Mutating a nanobody against a Bacillota molybdopterin oxidoreductase

The surface this nanobody covers on its target, a molybdopterin oxidoreductase from Bacillota, is mostly a helical stretch where hydrophobic side chains lie among charged ones. A neighbouring strand, a loop and the end of another helix complete the patch.

Target sequence, possibly one domain of the protein: MVQMTCPVCKNRCLLTVEQNGSDILVQGNKCARGELHAREELEGKSKIVTYHASTCFEQVPSVEVKTTSIVPTELVFRLIRLIKKEKITRPMARGEVLLHHPLGLETDVVIDSDALEHLS

Starting nanobody, 119 residues: QVQLQESGGGLVQAGGSLRLSCAASERLSSIYAMGWYRQAPGKEREFVATISRYGGTDYADSVKGRFTISRDNAKNTVYLQMNSLKPEDTAVYYCAALVTRGGRIEEYWGQGTQVTVSS

Residues are numbered sequentially along each chain, not by an antibody scheme. The target helix presents hydrophobic L75, V76, F77 and I80, with T73 and acidic E74 at one end and basic R78, R81 and K84 further along. The binder meets it with its three variable loops, CDR1 to CDR3, and some framework residues. All structures and binding outcomes here are computed predictions, not measurements. Each design adds one mutation to the best design so far.

The first design makes T57→Y in CDR2, where threonine only grazes target E74. With this mutation, the binder likely ranks alongside the starting design, which stays in place. Tyrosine also just brushes E74, so its ring seems to add little.

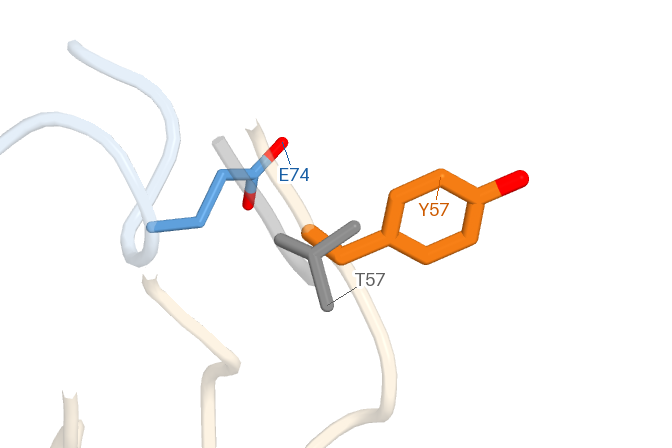
T57→Y beside target E74, with the old side chain gray, the new one orange and target residues blue. Only one of the repeated predictions is pictured each time, with dashes for its possible hydrogen bonds; a bond that most other predictions lack is treated as absent in the text.

In CDR3, I105→Y replaces an isoleucine resting against target Y51 and I80. The variant is expected to surpass the starting design in binding. Tyrosine keeps both contacts, adds packing with target K47 and V76, and hydrogen-bonds to K47. The larger ring probably spans the surface between strand and helix more fully. Y105 is carried forward.

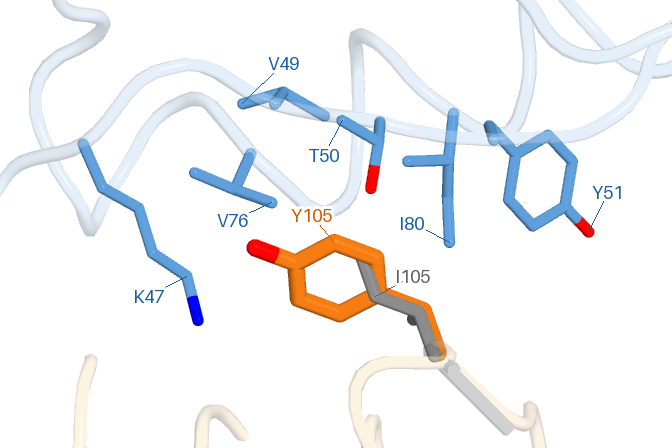
I105→Y with target K47, Y51, V76 and I80.

D58→Y changes a CDR2 aspartate that lies against target L75 and forms a salt bridge, a pairing of opposite charges, with target R78. The variant is predicted to bind far less strongly than the best design so far. It cannot be placed reliably on the target, so its contacts are unknown, but losing the charge pair is a plausible cause.

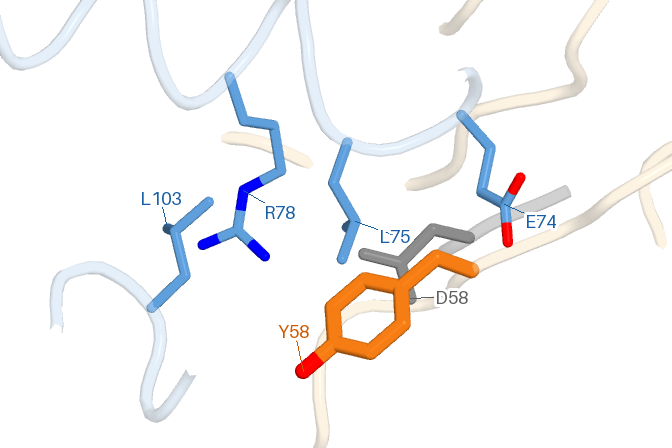
D58→Y with target E74, L75, R78 and L103.

L98→Y enlarges a CDR3 leucine seated on target V76, F77 and I80. The mutation is predicted to destabilize the complex. Tyrosine holds V76 and F77 but loses I80, while binder Y37 picks up target F77 and binder Y105 reaches target T50. A flat, polar-tipped ring may fit this hydrophobic spot less well than leucine, which stays.

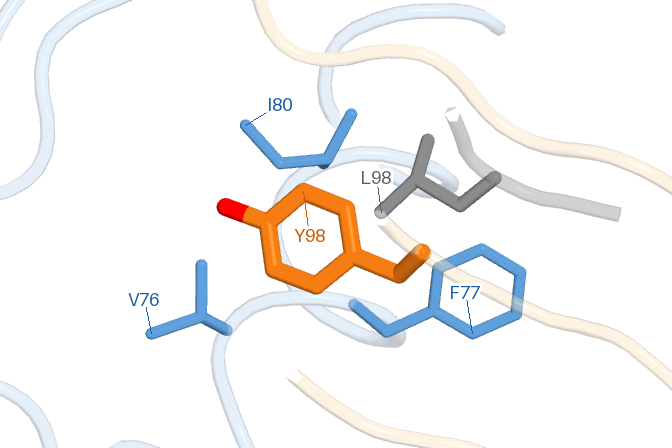
L98→Y with target V76, F77 and I80.

A33→T alters a CDR1 alanine that has no lasting contact with the target. The computed result is tighter binding. Threonine now touches target T73. Elsewhere, binder Y32 hydrogen-bonds to target K47, binder T50 hydrogen-bonds to the backbone of target E74, and binder Y37 meets target F77. A little added bulk may fill a gap and settle the neighbours. T33 joins Y105 in the best design so far.

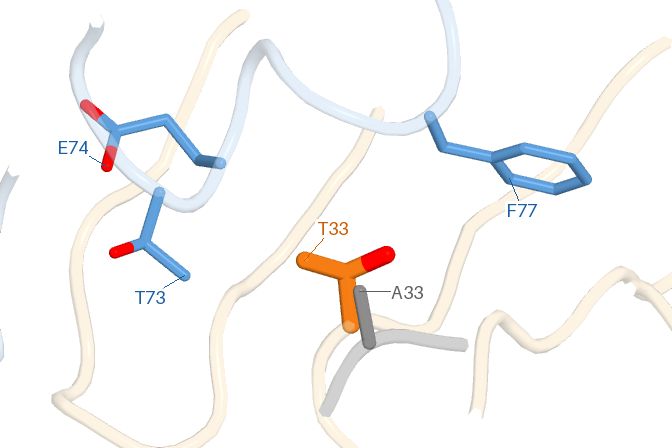
A33→T with target T73, E74 and F77.

L98→T puts a shorter, polar residue in place of the leucine covering target V76, F77 and I80. The predicted verdict is greatly reduced binding. No dependable bound arrangement emerges. Threonine probably lacks the reach and hydrophobic surface to cover this face of the helix.

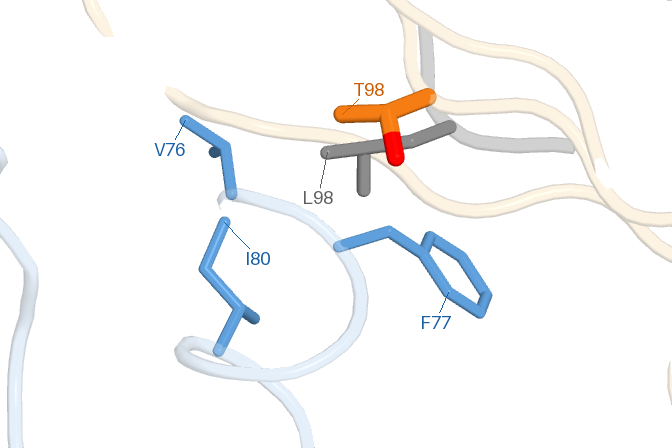
L98→T with target V76, F77 and I80.

Y32→L replaces a CDR1 tyrosine that contacts target K47, T73 and V76 and hydrogen-bonds to K47. With leucine, the binder likely ranks above the best design so far. L32 touches only T73, and binder Y105 also loses its hydrogen bond to K47, while binder T33 gains target E74. The contacts alone do not explain the gain, though removing the ring may let CDR1 sit more comfortably. L32 is carried forward with T33 and Y105.

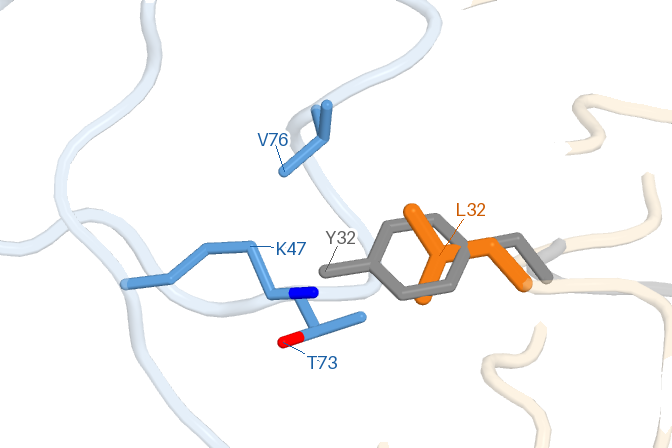
Y32→L with target K47, T73 and V76.

T50→R changes the CDR2 threonine that sits against target E74 and hydrogen-bonds to its backbone. The variant is expected to fall far short of the best design so far, and its placement is uncertain. Although arginine complements the charge of E74, it is probably too long for a site so near the target backbone.

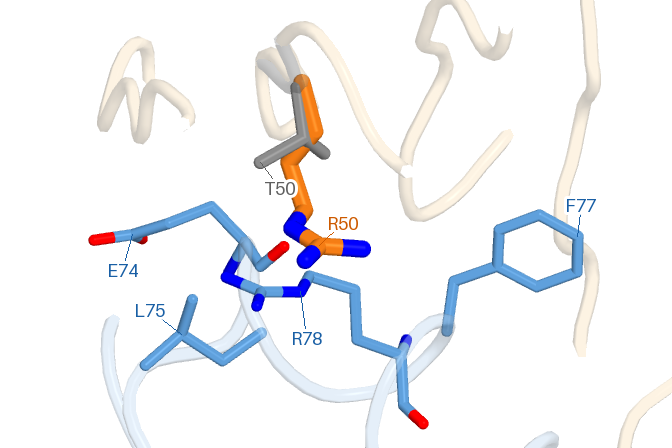
T50→R, laid onto the earlier design's pose, with target E74, L75, F77 and R78.

D58→R reverses the charge of the aspartate that touches target L75 and pairs with target R78. This variant is modelled to bind less strongly than the best design so far. Arginine keeps L75 and forms a salt bridge with target E74 instead. The new pair apparently does not replace the old one, and a positive charge near R78 may carry its own cost.

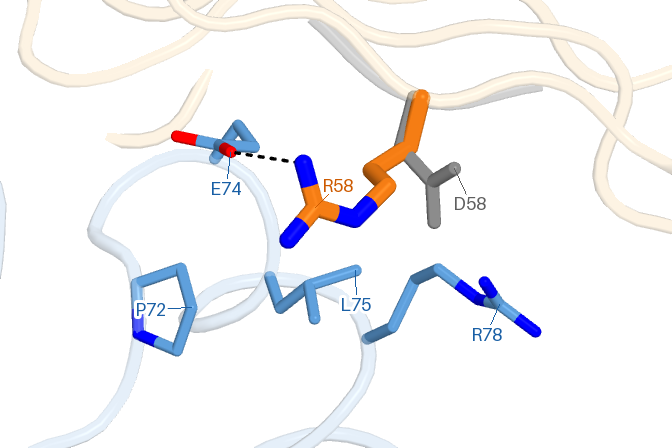
D58→R with target P72, E74, L75 and R78.

A96→Y introduces a ring where a CDR3 alanine meets target F77. The prediction is a strongly destabilized complex, with no trustworthy bound structure. Since a methyl group already reaches F77, there is probably no room for tyrosine.

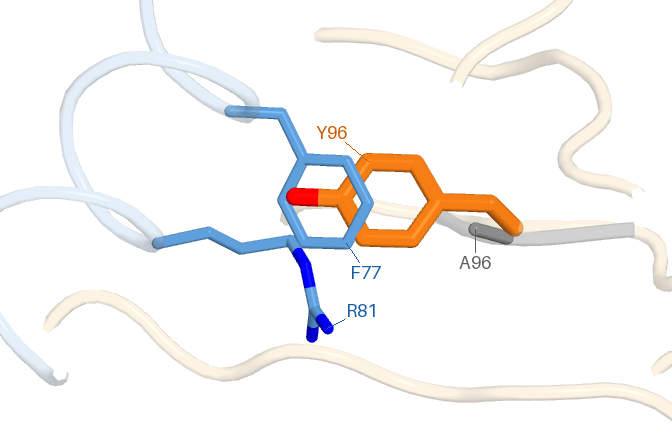
A96→Y, laid onto the earlier design's pose, with target F77 and R81.

T57→H returns to the CDR2 threonine at the fringe of target E74. Computed binding is essentially unaltered, and the mutation is not kept. Histidine makes the same glancing contact as threonine and tyrosine, suggesting that this position lies largely outside the interface.

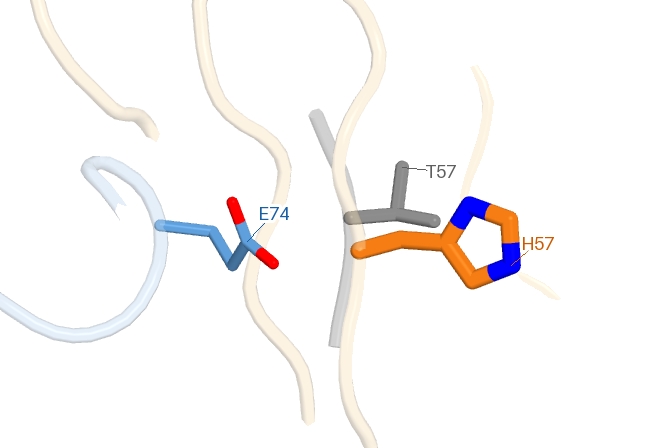
T57→H with target E74.

S52→Y replaces a CDR2 serine tucked against target T73 and E74. The verdict is a large predicted drop in binding. The variant finds no well-defined position on the target, possibly because the ring keeps CDR2 from approaching the end of the helix.

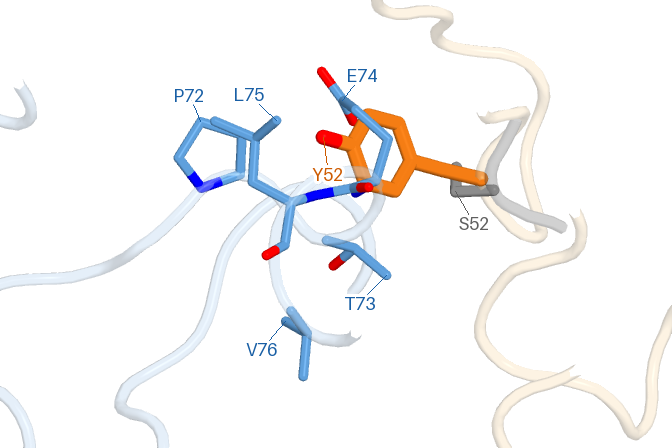
S52→Y, laid onto the earlier design's pose, with target P72 through V76.

E107→L removes the charge of a CDR3 glutamate that contacts target F77 and forms salt bridges with target R81 and K84. The binder likely ranks far below the best design so far. Leucine touches target F77 and I80, and binder Y105 gains target V49, but both salt bridges disappear. Binder T33 also loses its packing with target T73 and E74, as does binder T50 with E74. The charge pairs may help align the whole binder along the helix.

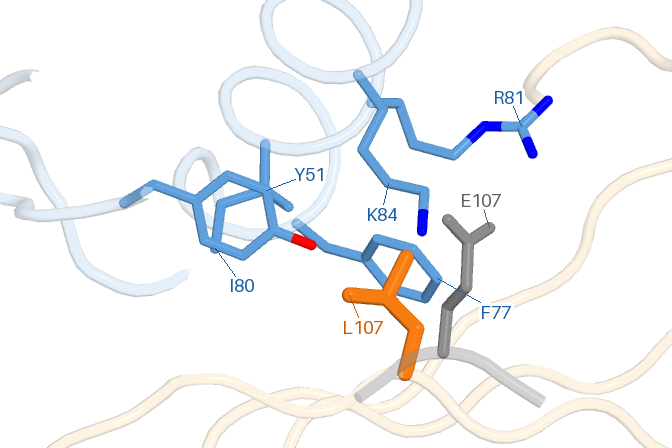
E107→L with target F77, I80, R81 and K84.

T50→K puts lysine in place of the CDR2 threonine hydrogen-bonded to the backbone of target E74. The variant is expected to trail the best design so far by a wide margin, and its contacts cannot be assigned with confidence. As with arginine, a long charged chain probably crowds the site while giving up threonine's hydroxyl.

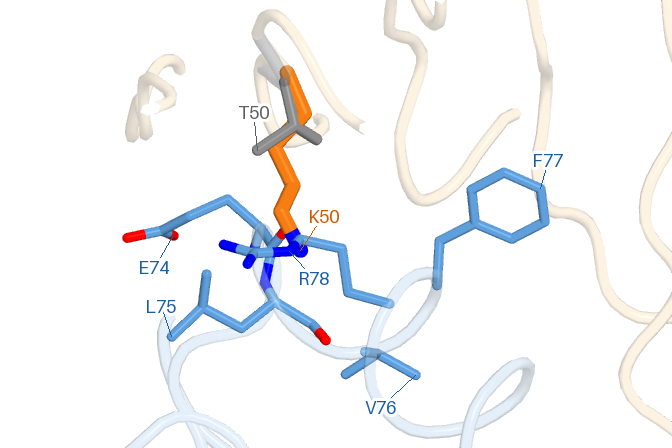
T50→K, laid onto the earlier design's pose, with target E74 through R78.

Y105→N shrinks the CDR3 tyrosine, which now lies across target Y51, V76 and I80. The variant is predicted to bind less strongly than the best design so far. Asparagine retains Y51 and I80 but misses V76, and a small polar amide is presumably a poorer cover for this hydrophobic surface.

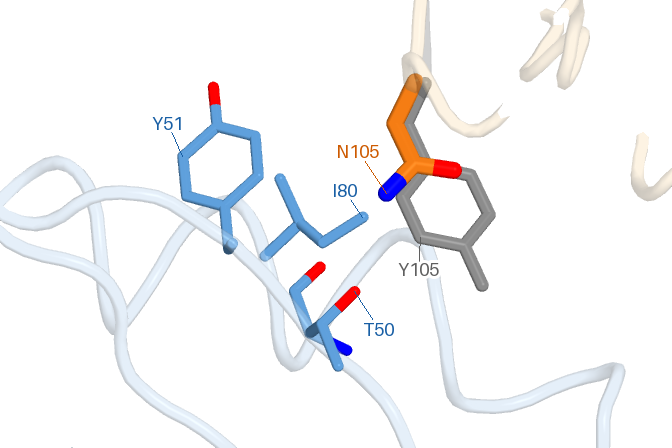
Y105→N, with the old binder laid onto the new pose, beside target T50, Y51 and I80.

I51→K changes a CDR2 isoleucine that makes no consistent contact with the target. The mutation is predicted to leave the complex about as stable as before, and it is not kept. Lysine does not engage the target either, probably because this position points away from it. Binder T33 loses its contact with target E74 at no evident cost.

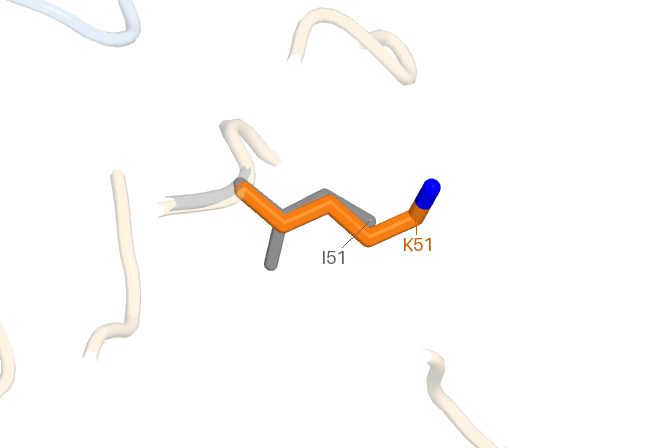
I51→K, with no target residue near enough to be drawn.

L32→F places an aromatic ring where the CDR1 leucine touches only target T73. Binding is computed to be weaker. Phenylalanine reaches target K47, T73 and V76, as tyrosine does, but binder T33 loses target T73 and E74, and binder Y37 loses target F77. A ring here seems to make its own contacts at the expense of others.

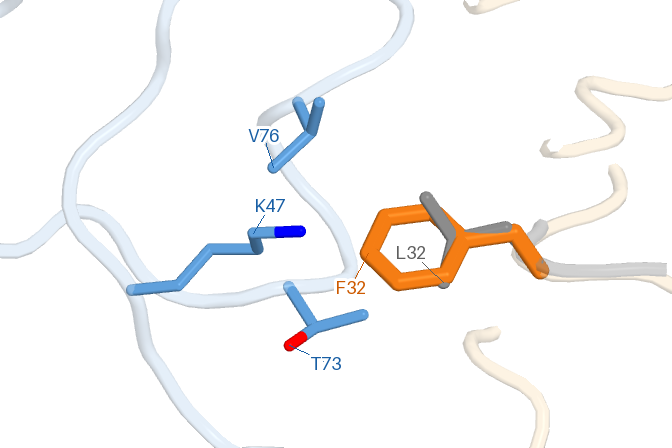
L32→F with target K47, T73 and V76.

Y105→M swaps the ring spanning target Y51, V76 and I80 for a flexible hydrophobic chain. The modelled verdict is reduced binding. Methionine keeps V76 and I80 on the helix but loses Y51 on the strand. Isoleucine, asparagine and methionine each miss part of this patch, which suggests that tyrosine's advantage is covering all of it.

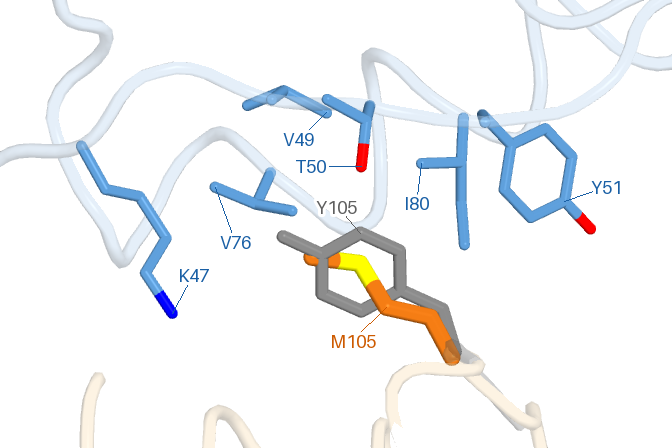
Y105→M with target K47, Y51, V76 and I80.

L98→P substitutes proline for the CDR3 leucine, which at this stage contacts target V76 and F77. With proline, the binder likely ranks far below the best design so far. No reliable binding geometry is found. Proline offers less hydrophobic reach and restricts the backbone, so it may also distort CDR3.

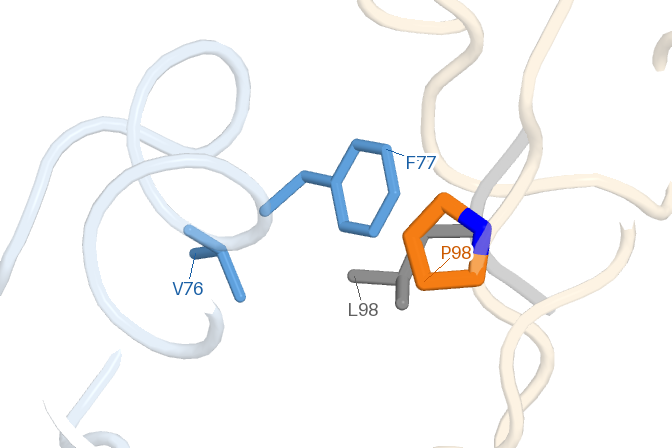
L98→P with target V76 and F77.

The best design overall is Y32→L + A33→T + I105→Y. It is predicted to bind far better than the starting nanobody, with moderate confidence in the modelled interface.

Its sequence: QVQLQESGGGLVQAGGSLRLSCAASERLSSILTMGWYRQAPGKEREFVATISRYGGTDYADSVKGRFTISRDNAKNTVYLQMNSLKPEDTAVYYCAALVTRGGRYEEYWGQGTQVTVSS

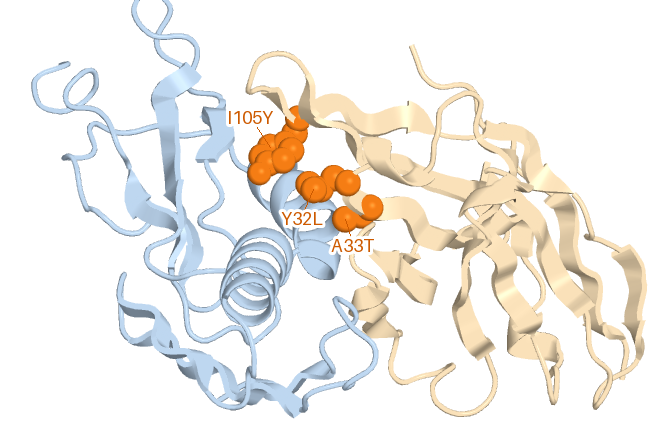
The whole final complex, with the target pale blue, the binder pale orange and side chains that differ from the start as orange spheres.

The predictions favor a binder that covers the hydrophobic face of the target helix and pairs acidic side chains with the basic residues beside it. In the hydrophobic centre, they favor leucine at binder position 98 against target V76 and F77, a small alanine at 96 against target F77, and tyrosine at 105 across target Y51, V76 and I80. On the flanks, binder D58 pairs with target R78, and binder E107 with target R81 and K84. Binder Y37, F47, Y54 and W109 also make contact, but their importance is untested.

Around target T73 and E74, the predictions favor modest side chains on the binder: leucine over an aromatic at 32, threonine at 33 and 50, and serine at 52. Binder positions 51 and 57 appear indifferent to the mutations tried. The changes to avoid, by these predictions, are long basic residues at 50, bulky rings at 52 or 96, loss of the acid at 58 or 107, a smaller non-aromatic residue at 105, and tyrosine, threonine or proline at 98.